A binder for this site has to fit a surface on which hydrophobic side chains, polar groups and charges of both signs lie close together. Covering the hydrophobic parts also strips water from their neighbours, which then need new partners. The target was a cyanovirin-N domain-containing protein from leotiomyceta, possibly a single domain of it, and the binder was a nanobody. Binding was never measured; all structures and outcomes here are computed predictions.

Target sequence: MHLSTILTALTLASSVSAGFANSCSNCRLIINKAVAGYMVCDCKRTDGSTNTNADIHLGRCFGNNNGDLVPQLDGNFVHSCTVDALSPAAEHAWFLSVGCPRNDGSRHSYAVNLNAVGDISNNNGNLQCYGVN

Starting nanobody: DVQLVESGGGVVQPGGSLRLSCVASGYTFDLGRMGWYRQAPGKEREKVAHIIGNGFKLYADSAKGRFTISRDESKNTVYLQMNSLRPEDTAAYYCRALNERTGREYWGQGTLVTVSS

This is the structural model for those sequences.
Amino acid sequence: MHLSTILTALTLASSVSAGFANSCSNCRLIINKAVAGYMVCDCKRTDGSTNTNADIHLGRCFGNNNGDLVPQLDGNFVHSCTVDALSPAAEHAWFLSVGCPRNDGSRHSYAVNLNAVGDISNNNGNLQCYGVN
Amino acid sequence: DVQLVESGGGVVQPGGSLRLSCVASGYTFDLGRMGWYRQAPGKEREKVAHIIGNGFKLYADSAKGRFTISRDESKNTVYLQMNSLRPEDTAAYYCRALNERTGREYWGQGTLVTVSS
Repeated sequence: MHLSTILTALTLASSVSAGFANSCSNCRLIINKAVAGYMVCDCKRTDGSTNTNADIHLGRCFGNNNGDLVPQLDGNFVHSCTVDALSPAAEHAWFLSVGCPRNDGSRHSYAVNLNAVGDISNNNGNLQCYGVN
Repeated sequence: DVQLVESGGGVVQPGGSLRLSCVASGYTFDLGRMGWYRQAPGKEREKVAHIIGNGFKLYADSAKGRFTISRDESKNTVYLQMNSLRPEDTAAYYCRALNERTGREYWGQGTLVTVSS
């Protein structure tokens, strides 16, 4: 029995997750254009069950600052930005592809790892950012 | 000012039905979403169903197949039709409206639903 095996099992499986993606999976955008920016995931509850319809409107989590998607409570980036795709890239990474206008009229198209930014978390099977849904 | 008034709660036997109503004043449906939350004694408040400004509907797992959210724009009212009620549906049910442009939210006072034999 090796100490590294125990540490790997204990530290990676149980406790170091900071974002929603370590306890949520199967994330997808609602594809109806009238509801741009709604994300739905399967999120684990503290009792071990899963909420398969955990939803959040990402406009509550981000705003547009001169073409850049920035963390901002009720920043409503979907008012000016397009939301183009939501893609897994690695375990516990969810990239949101956006196109946001700059003040000069040009557009900035790029991807943001939602698990790394925006204060998005899973609270007992419910997605939130800044404590709101 | 926005006010939400719920009604339609009551006591019903398992398998029964109830229709909740939430009359909104000072709110228009294109501002964002309206929906229902519930809170059972000793439990956290949980989402039940929402309807978004364009009419799109989102349901919690516990509500799918049994509950239907709808709205009547002429009466500025959102409804929750609850069928096949179970004892675990016993809770205070609250209407919520969110202005998605500003983040302002509004809550009703709640209506009690009790499902018991």

Residues are numbered sequentially along each chain, not by an antibody scheme. In the starting model, the binder's Ile52, Phe56 and Leu58 covered a patch formed by target Ile30, Val35 and Tyr38. Binder Arg33 and Lys47 formed salt bridges with target Asp55, while CDR3 lay against target Tyr38, His57 and Arg60. Each mutant was made from, and compared with, the best design so far, called the reference.

Mutating Glu100 to Ser, in the binder's CDR3, gave a far poorer predicted binder. The glutamate had hydrogen-bonded to target Tyr38 and rested against both that ring and His57. With serine, the nanobody could not be placed with confidence, so there were no new contacts to interpret. The site may need more reach than serine has, or a carboxylate.

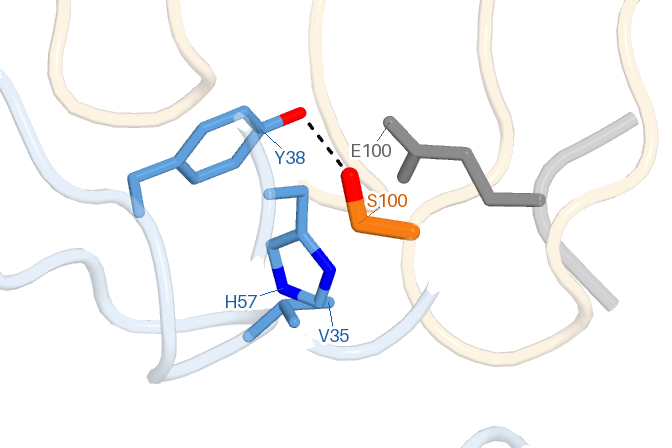
Glu100 to Ser near target Val35, Tyr38 and His57, with the old side chain gray, the new one orange and target residues blue. The close-ups each come from a single predicted structure, whose polar contacts are dashed; the description keeps to bonds found in a majority of the models.

With Gly103 to Lys, also in CDR3, the mutant came out behind in the prediction. The glycine backbone had hydrogen-bonded to target Arg60. Lysine reached target Asp74 but put its positive charge near Arg60, which also lost contact with binder Leu98. Repulsion is a plausible cause.

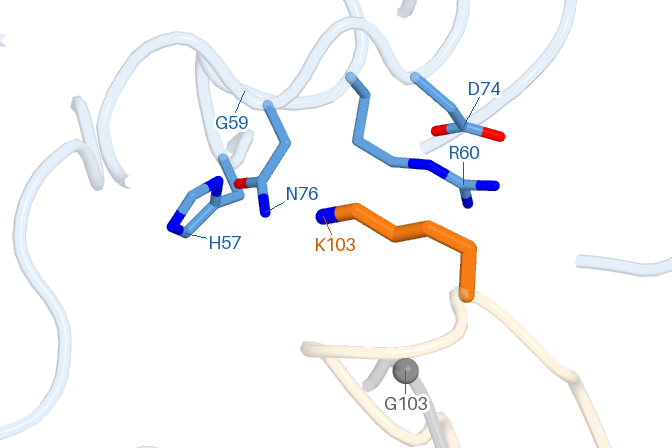
Gly103 to Lys among target His57, Gly59, Arg60, Asp74 and Asn76.

Asn54 to Lys in CDR2 was combined with Glu105 to Asp in CDR3, and the modelled interface improved. Binder Asn54 had touched target Ala34, whereas the lysine found no lasting partner. Glu105 had only grazed target Arg60, but the shorter aspartate settled against it in a salt bridge. Elsewhere, binder His50 and Leu58 gained contacts with target Asp55 and Val40, respectively. The salt bridge is an attractive explanation, although neither mutation was tested alone. Both were carried into the new reference.

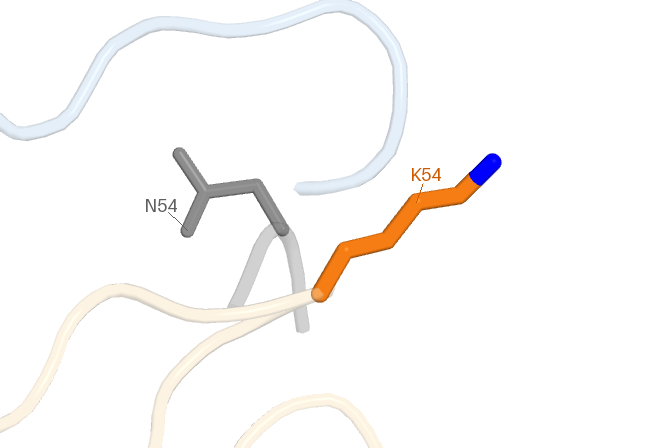
Asn54 to Lys, with the old binder overlaid on the new pose and no target residue near enough to draw.

The next mutant paired Arg33 to Thr in CDR1 with Tyr59 to Trp in CDR2, and it fell far behind in the prediction. Besides bridging to target Asp55, Arg33 had lain against Tyr38 and hydrogen-bonded to the backbone of Asn133, at the end of the target chain. Binder Tyr59 had bonded through its backbone to target Asn53. No reliable pose emerged. Threonine lacks arginine's length and charge, but either mutation could have contributed.

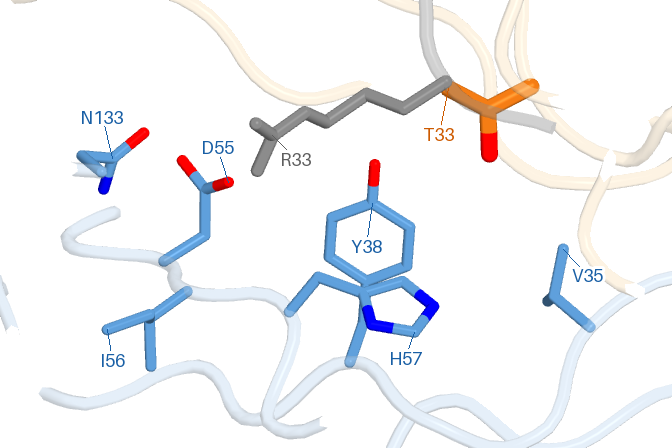
Arg33 to Thr, with target residues including Tyr38, Asp55 and Asn133.

Arg33 to Ala together with Tyr59 to Ile also made a far poorer predicted binder. Again the model found no convincing placement. Alanine's methyl group cannot replace a salt bridge to target Asp55, though the accompanying mutation still left the cause ambiguous.

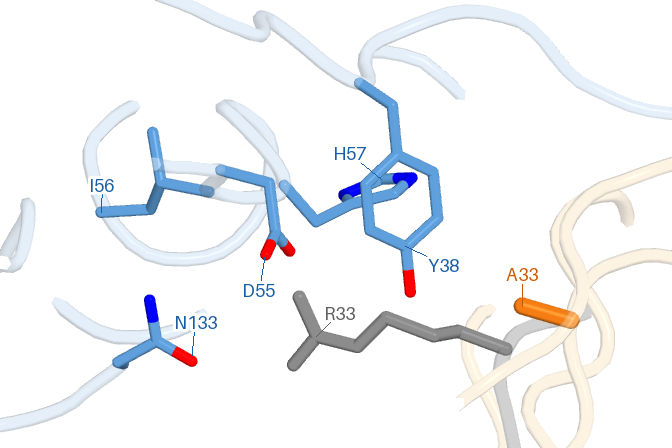
Arg33 to Ala near target Tyr38, Asp55, Ile56, His57 and Asn133.

When Arg33 to Tyr was tried alone, the modelled interface deteriorated sharply. This time a change at binder position 33 was enough by itself to leave the pose uncertain. Tyrosine is large and can donate a hydrogen bond, but it is neutral, which suggests that bulk and polarity could not replace a positive charge beside target Asp55.

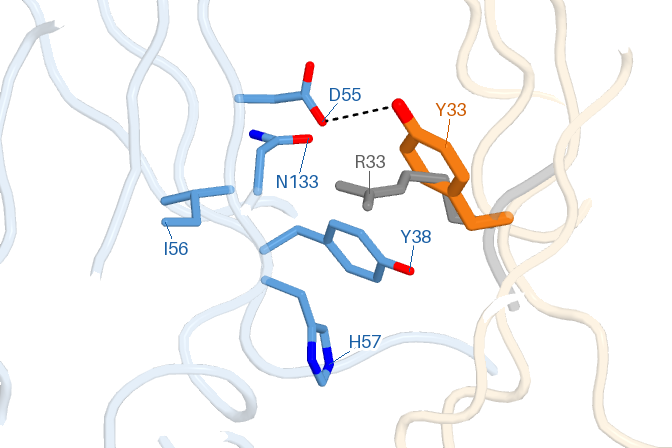
Arg33 to Tyr near target Tyr38, Asp55, Ile56, His57 and Asn133.

Glu100 to Asp in CDR3 came out ahead in the prediction. Aspartate kept the hydrogen bond and packing with target Tyr38, traded contact with Val35 for His57, and gave up a bond from its backbone to target Asn76. Binder Arg33 also gained a hydrogen bond to target Asn133. Read alongside the serine mutant, this suggests that a carboxylate suited Tyr38 and sat better on a shorter, less flexible side chain. Asp100 joined the reference.

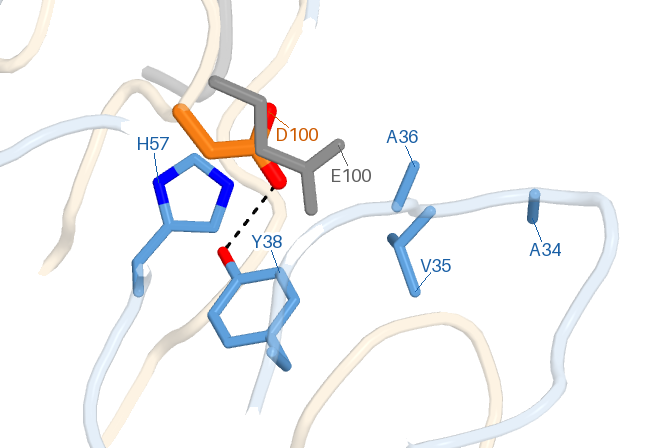
Glu100 to Asp beside target Ala34, Val35, Ala36, Tyr38 and His57.

Changing Arg33 to Gln produced a much poorer predicted binder. Glutamine hydrogen-bonded to target Tyr38, but the arginine's salt bridge to Asp55 and its bonds to Asn133 were gone. Binder Lys47 picked up a bond to target Asn133, apparently too little to compensate. Here the complex could still be modelled, and its contacts again pointed to the missing charge and reach.

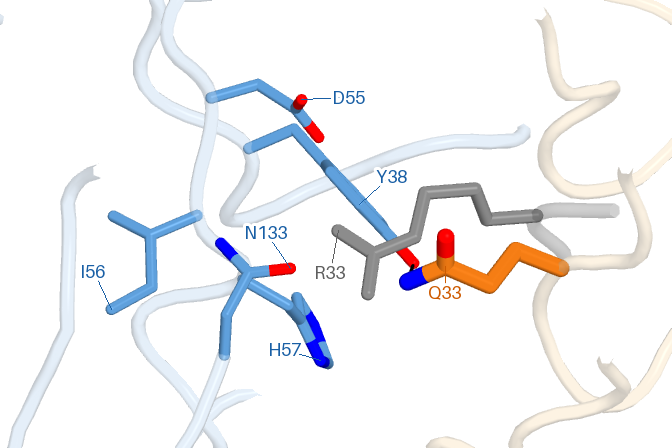
Arg33 to Gln with target Tyr38, Asp55, Ile56, His57 and Asn133.

In CDR2, Ile52 to Leu and Leu58 to His together left the mutant far behind in the prediction. In the reference, Ile52 had packed against target Ile30 and Tyr38, and Leu58 against target Val40, Asn53 and Asp55. The mutant had no dependable pose. Moving a side-chain branch or introducing a polar ring could each have spoiled the fit, and their effects could not be separated.

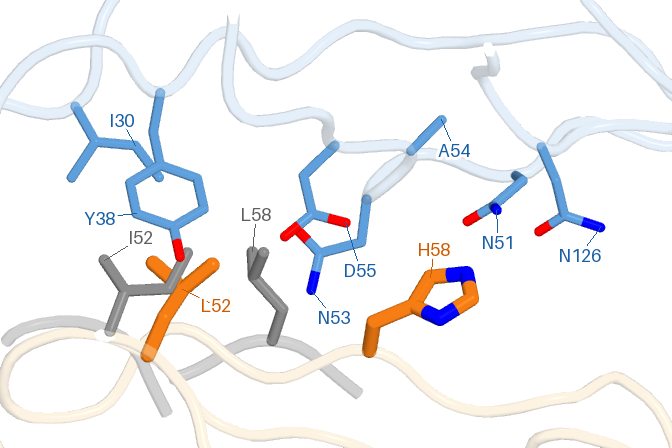
Ile52 to Leu and Leu58 to His, with target residues including Ile30, Tyr38, Asn53 and Asp55.

With Arg33 to Asp in CDR1 and Phe56 to Met in CDR2, the modelled interface deteriorated greatly. Methionine preserved the phenylalanine's contact with target Ile30. Aspartate hydrogen-bonded to target Tyr38 but lost the links to Asp55 and Asn133, putting an acid where an acid's positive partner had been. Given the earlier single mutants, the charge reversal was the likelier cause.

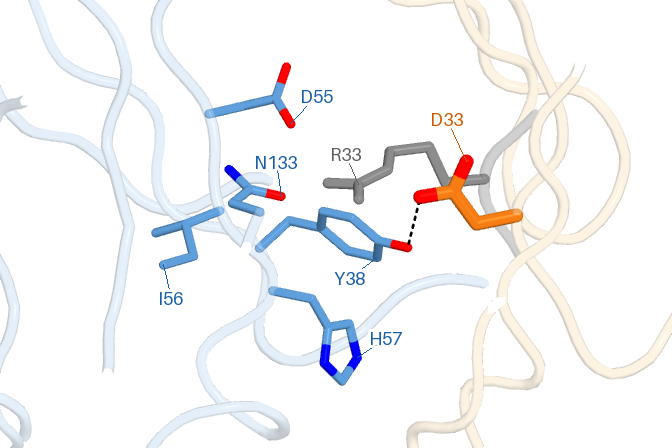
Arg33 to Asp beside target Tyr38, Asp55, Ile56, His57 and Asn133.

Gly103 to Met in CDR3 yielded a better predicted binder. Where glycine had offered a backbone hydrogen bond to target Arg60, methionine lay across target His57, Gly59, Arg60, Asp74 and Asn76. The backbone of binder Asp100 also regained its bond to target Asn76. Even polar residues present carbon surfaces that a flexible side chain can cover. Lysine is similarly long and had fared worse here, so methionine probably helped by filling the space without adding positive charge. Met103 was carried forward.

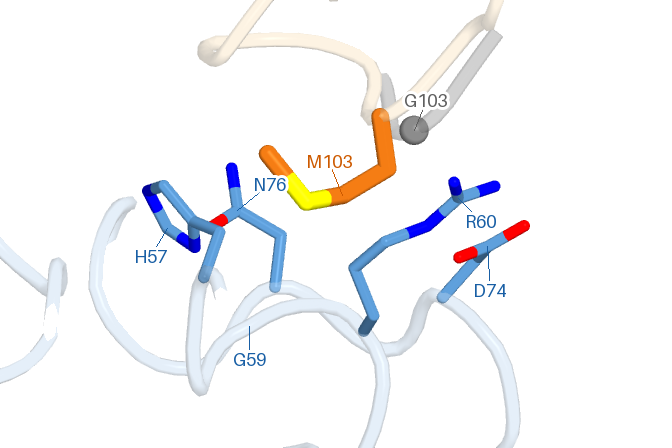
Gly103 to Met among target His57, Gly59, Arg60, Asp74 and Asn76.

Ile52 to Leu, now paired with Leu58 to Phe, came out far behind in the prediction. Leu52 kept target Tyr38 but exchanged Ile30 for Val35. Phe58 kept target Val40 and Asn53 and reached Ile30, but no longer touched Asp55, and binder His50 lost its packing there too. Both replacements were hydrophobic, so shape seems to have mattered. Leu52 was common to both mutants at these positions, but it was never tested alone.

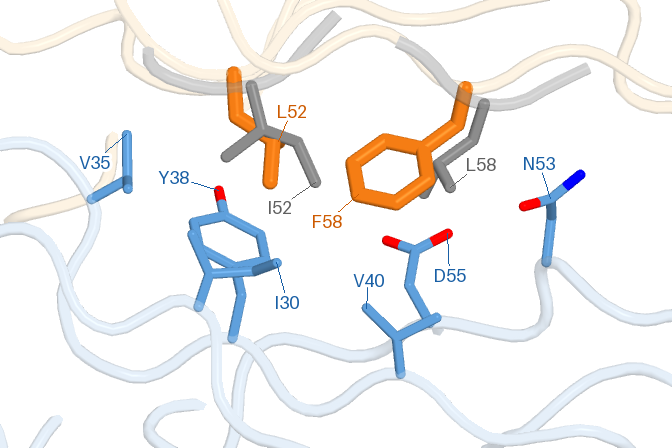
Leu58 to Phe and Ile52 to Leu near target Ile30, Val35, Tyr38, Val40, Asn53 and Asp55.

Tyr59 to Gly in CDR2 left the prediction essentially unchanged, and the reference was kept. The hydrogen bond to target Asn53 came from the binder's backbone and survived removal of the ring. A residue can thus belong to an interface while its side chain appears to add little. This also makes Arg33 the stronger suspect in the earlier mutants that changed both positions.

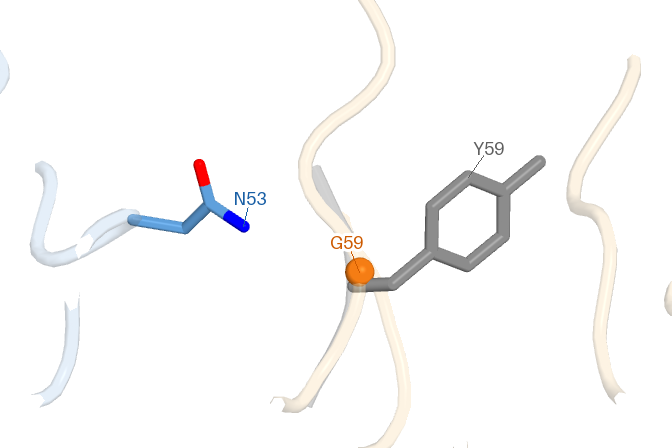
Tyr59 to Gly next to target Asn53.

After mutation of Arg96 to Ile in CDR3, the modelled interface was about as good as before. The arginine had hydrogen-bonded to target Asn133 while sitting near the like charge of target Arg60; isoleucine made no persistent contact. Losing a bond and relieving a repulsion may have cancelled out, or neither may have mattered much. The reference retained Arg96.

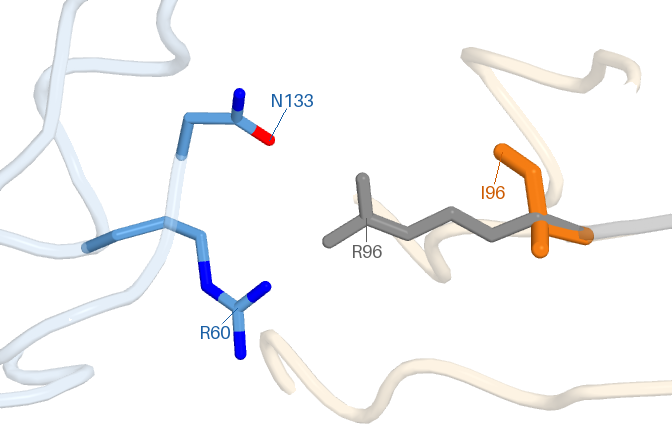
Arg96 to Ile near target Arg60 and Asn133.

Phe56 to Thr in CDR2 came out roughly level in the prediction and was not adopted. Threonine still touched target Ile30, and binder Ile52 gained contact with target Val35. A small branched side chain seemed able to stand in for the aromatic ring.

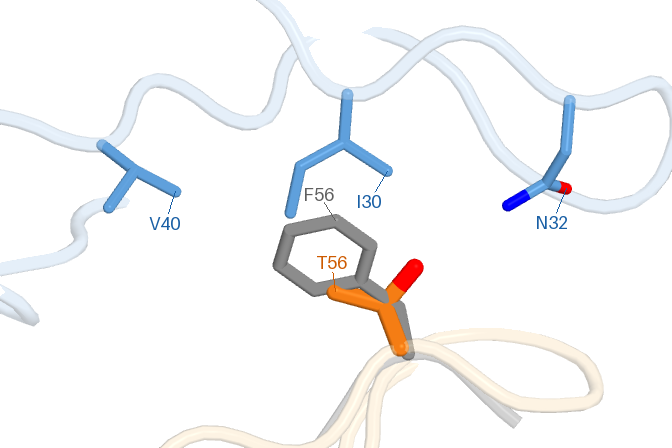
Phe56 to Thr beside target Ile30, Asn32 and Val40.

Arg33 to Lys gave a poorer predicted binder, so the arginine stayed. Lysine kept the salt bridge to target Asp55, the packing against Tyr38 and a hydrogen bond to Asn133. However, the bond from the binder's backbone to Tyr38 disappeared, as did the bond to the Asn133 backbone, and binder His50 lost its hold on Asp55. The setback was milder than with the other replacements here. Charge therefore seems to explain part of arginine's value, with the rest perhaps coming from its flat guanidinium group, which donates hydrogen bonds in several directions.

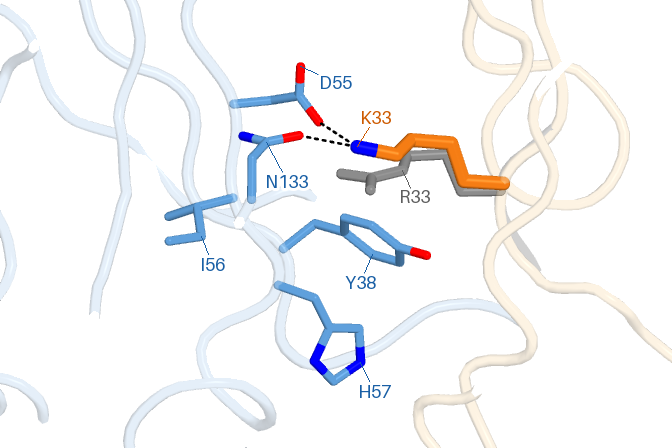
Arg33 to Lys with target Tyr38, Asp55, Ile56, His57 and Asn133.

The best design overall carried Asn54 to Lys, Glu100 to Asp, Gly103 to Met and Glu105 to Asp. It came out far ahead of the starting nanobody in the prediction, with a confidently modelled interface.

Final nanobody: DVQLVESGGGVVQPGGSLRLSCVASGYTFDLGRMGWYRQAPGKEREKVAHIIGKGFKLYADSAKGRFTISRDESKNTVYLQMNSLRPEDTAAYYCRALNDRTMRDYWGQGTLVTVSS

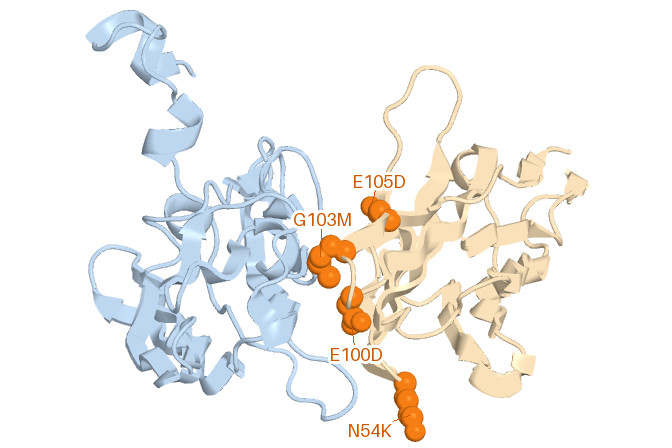
The whole final complex, with the target pale blue, the binder pale orange and side chains that differ from the start as orange spheres.

For this target, the predictions favor arginine at binder position 33, where it links target Asp55, Tyr38 and Asn133, with binder Lys47 and His50 also engaging Asp55. In CDR3 they favor a short carboxylate at 100 against target Tyr38 and a long, uncharged side chain such as methionine at 103. Aspartate at 105 appears to suit target Arg60, although its benefit was seen only together with binder Lys54. In CDR2 they favor keeping Ile52 and Leu58 as a pair, while binder positions 56, 59 and 96 each tolerated a very different side chain. They argue against replacing Arg33 even with lysine, putting serine at 100, adding positive charge at 103, or assuming that one hydrophobic shape can substitute for another at 52 and 58.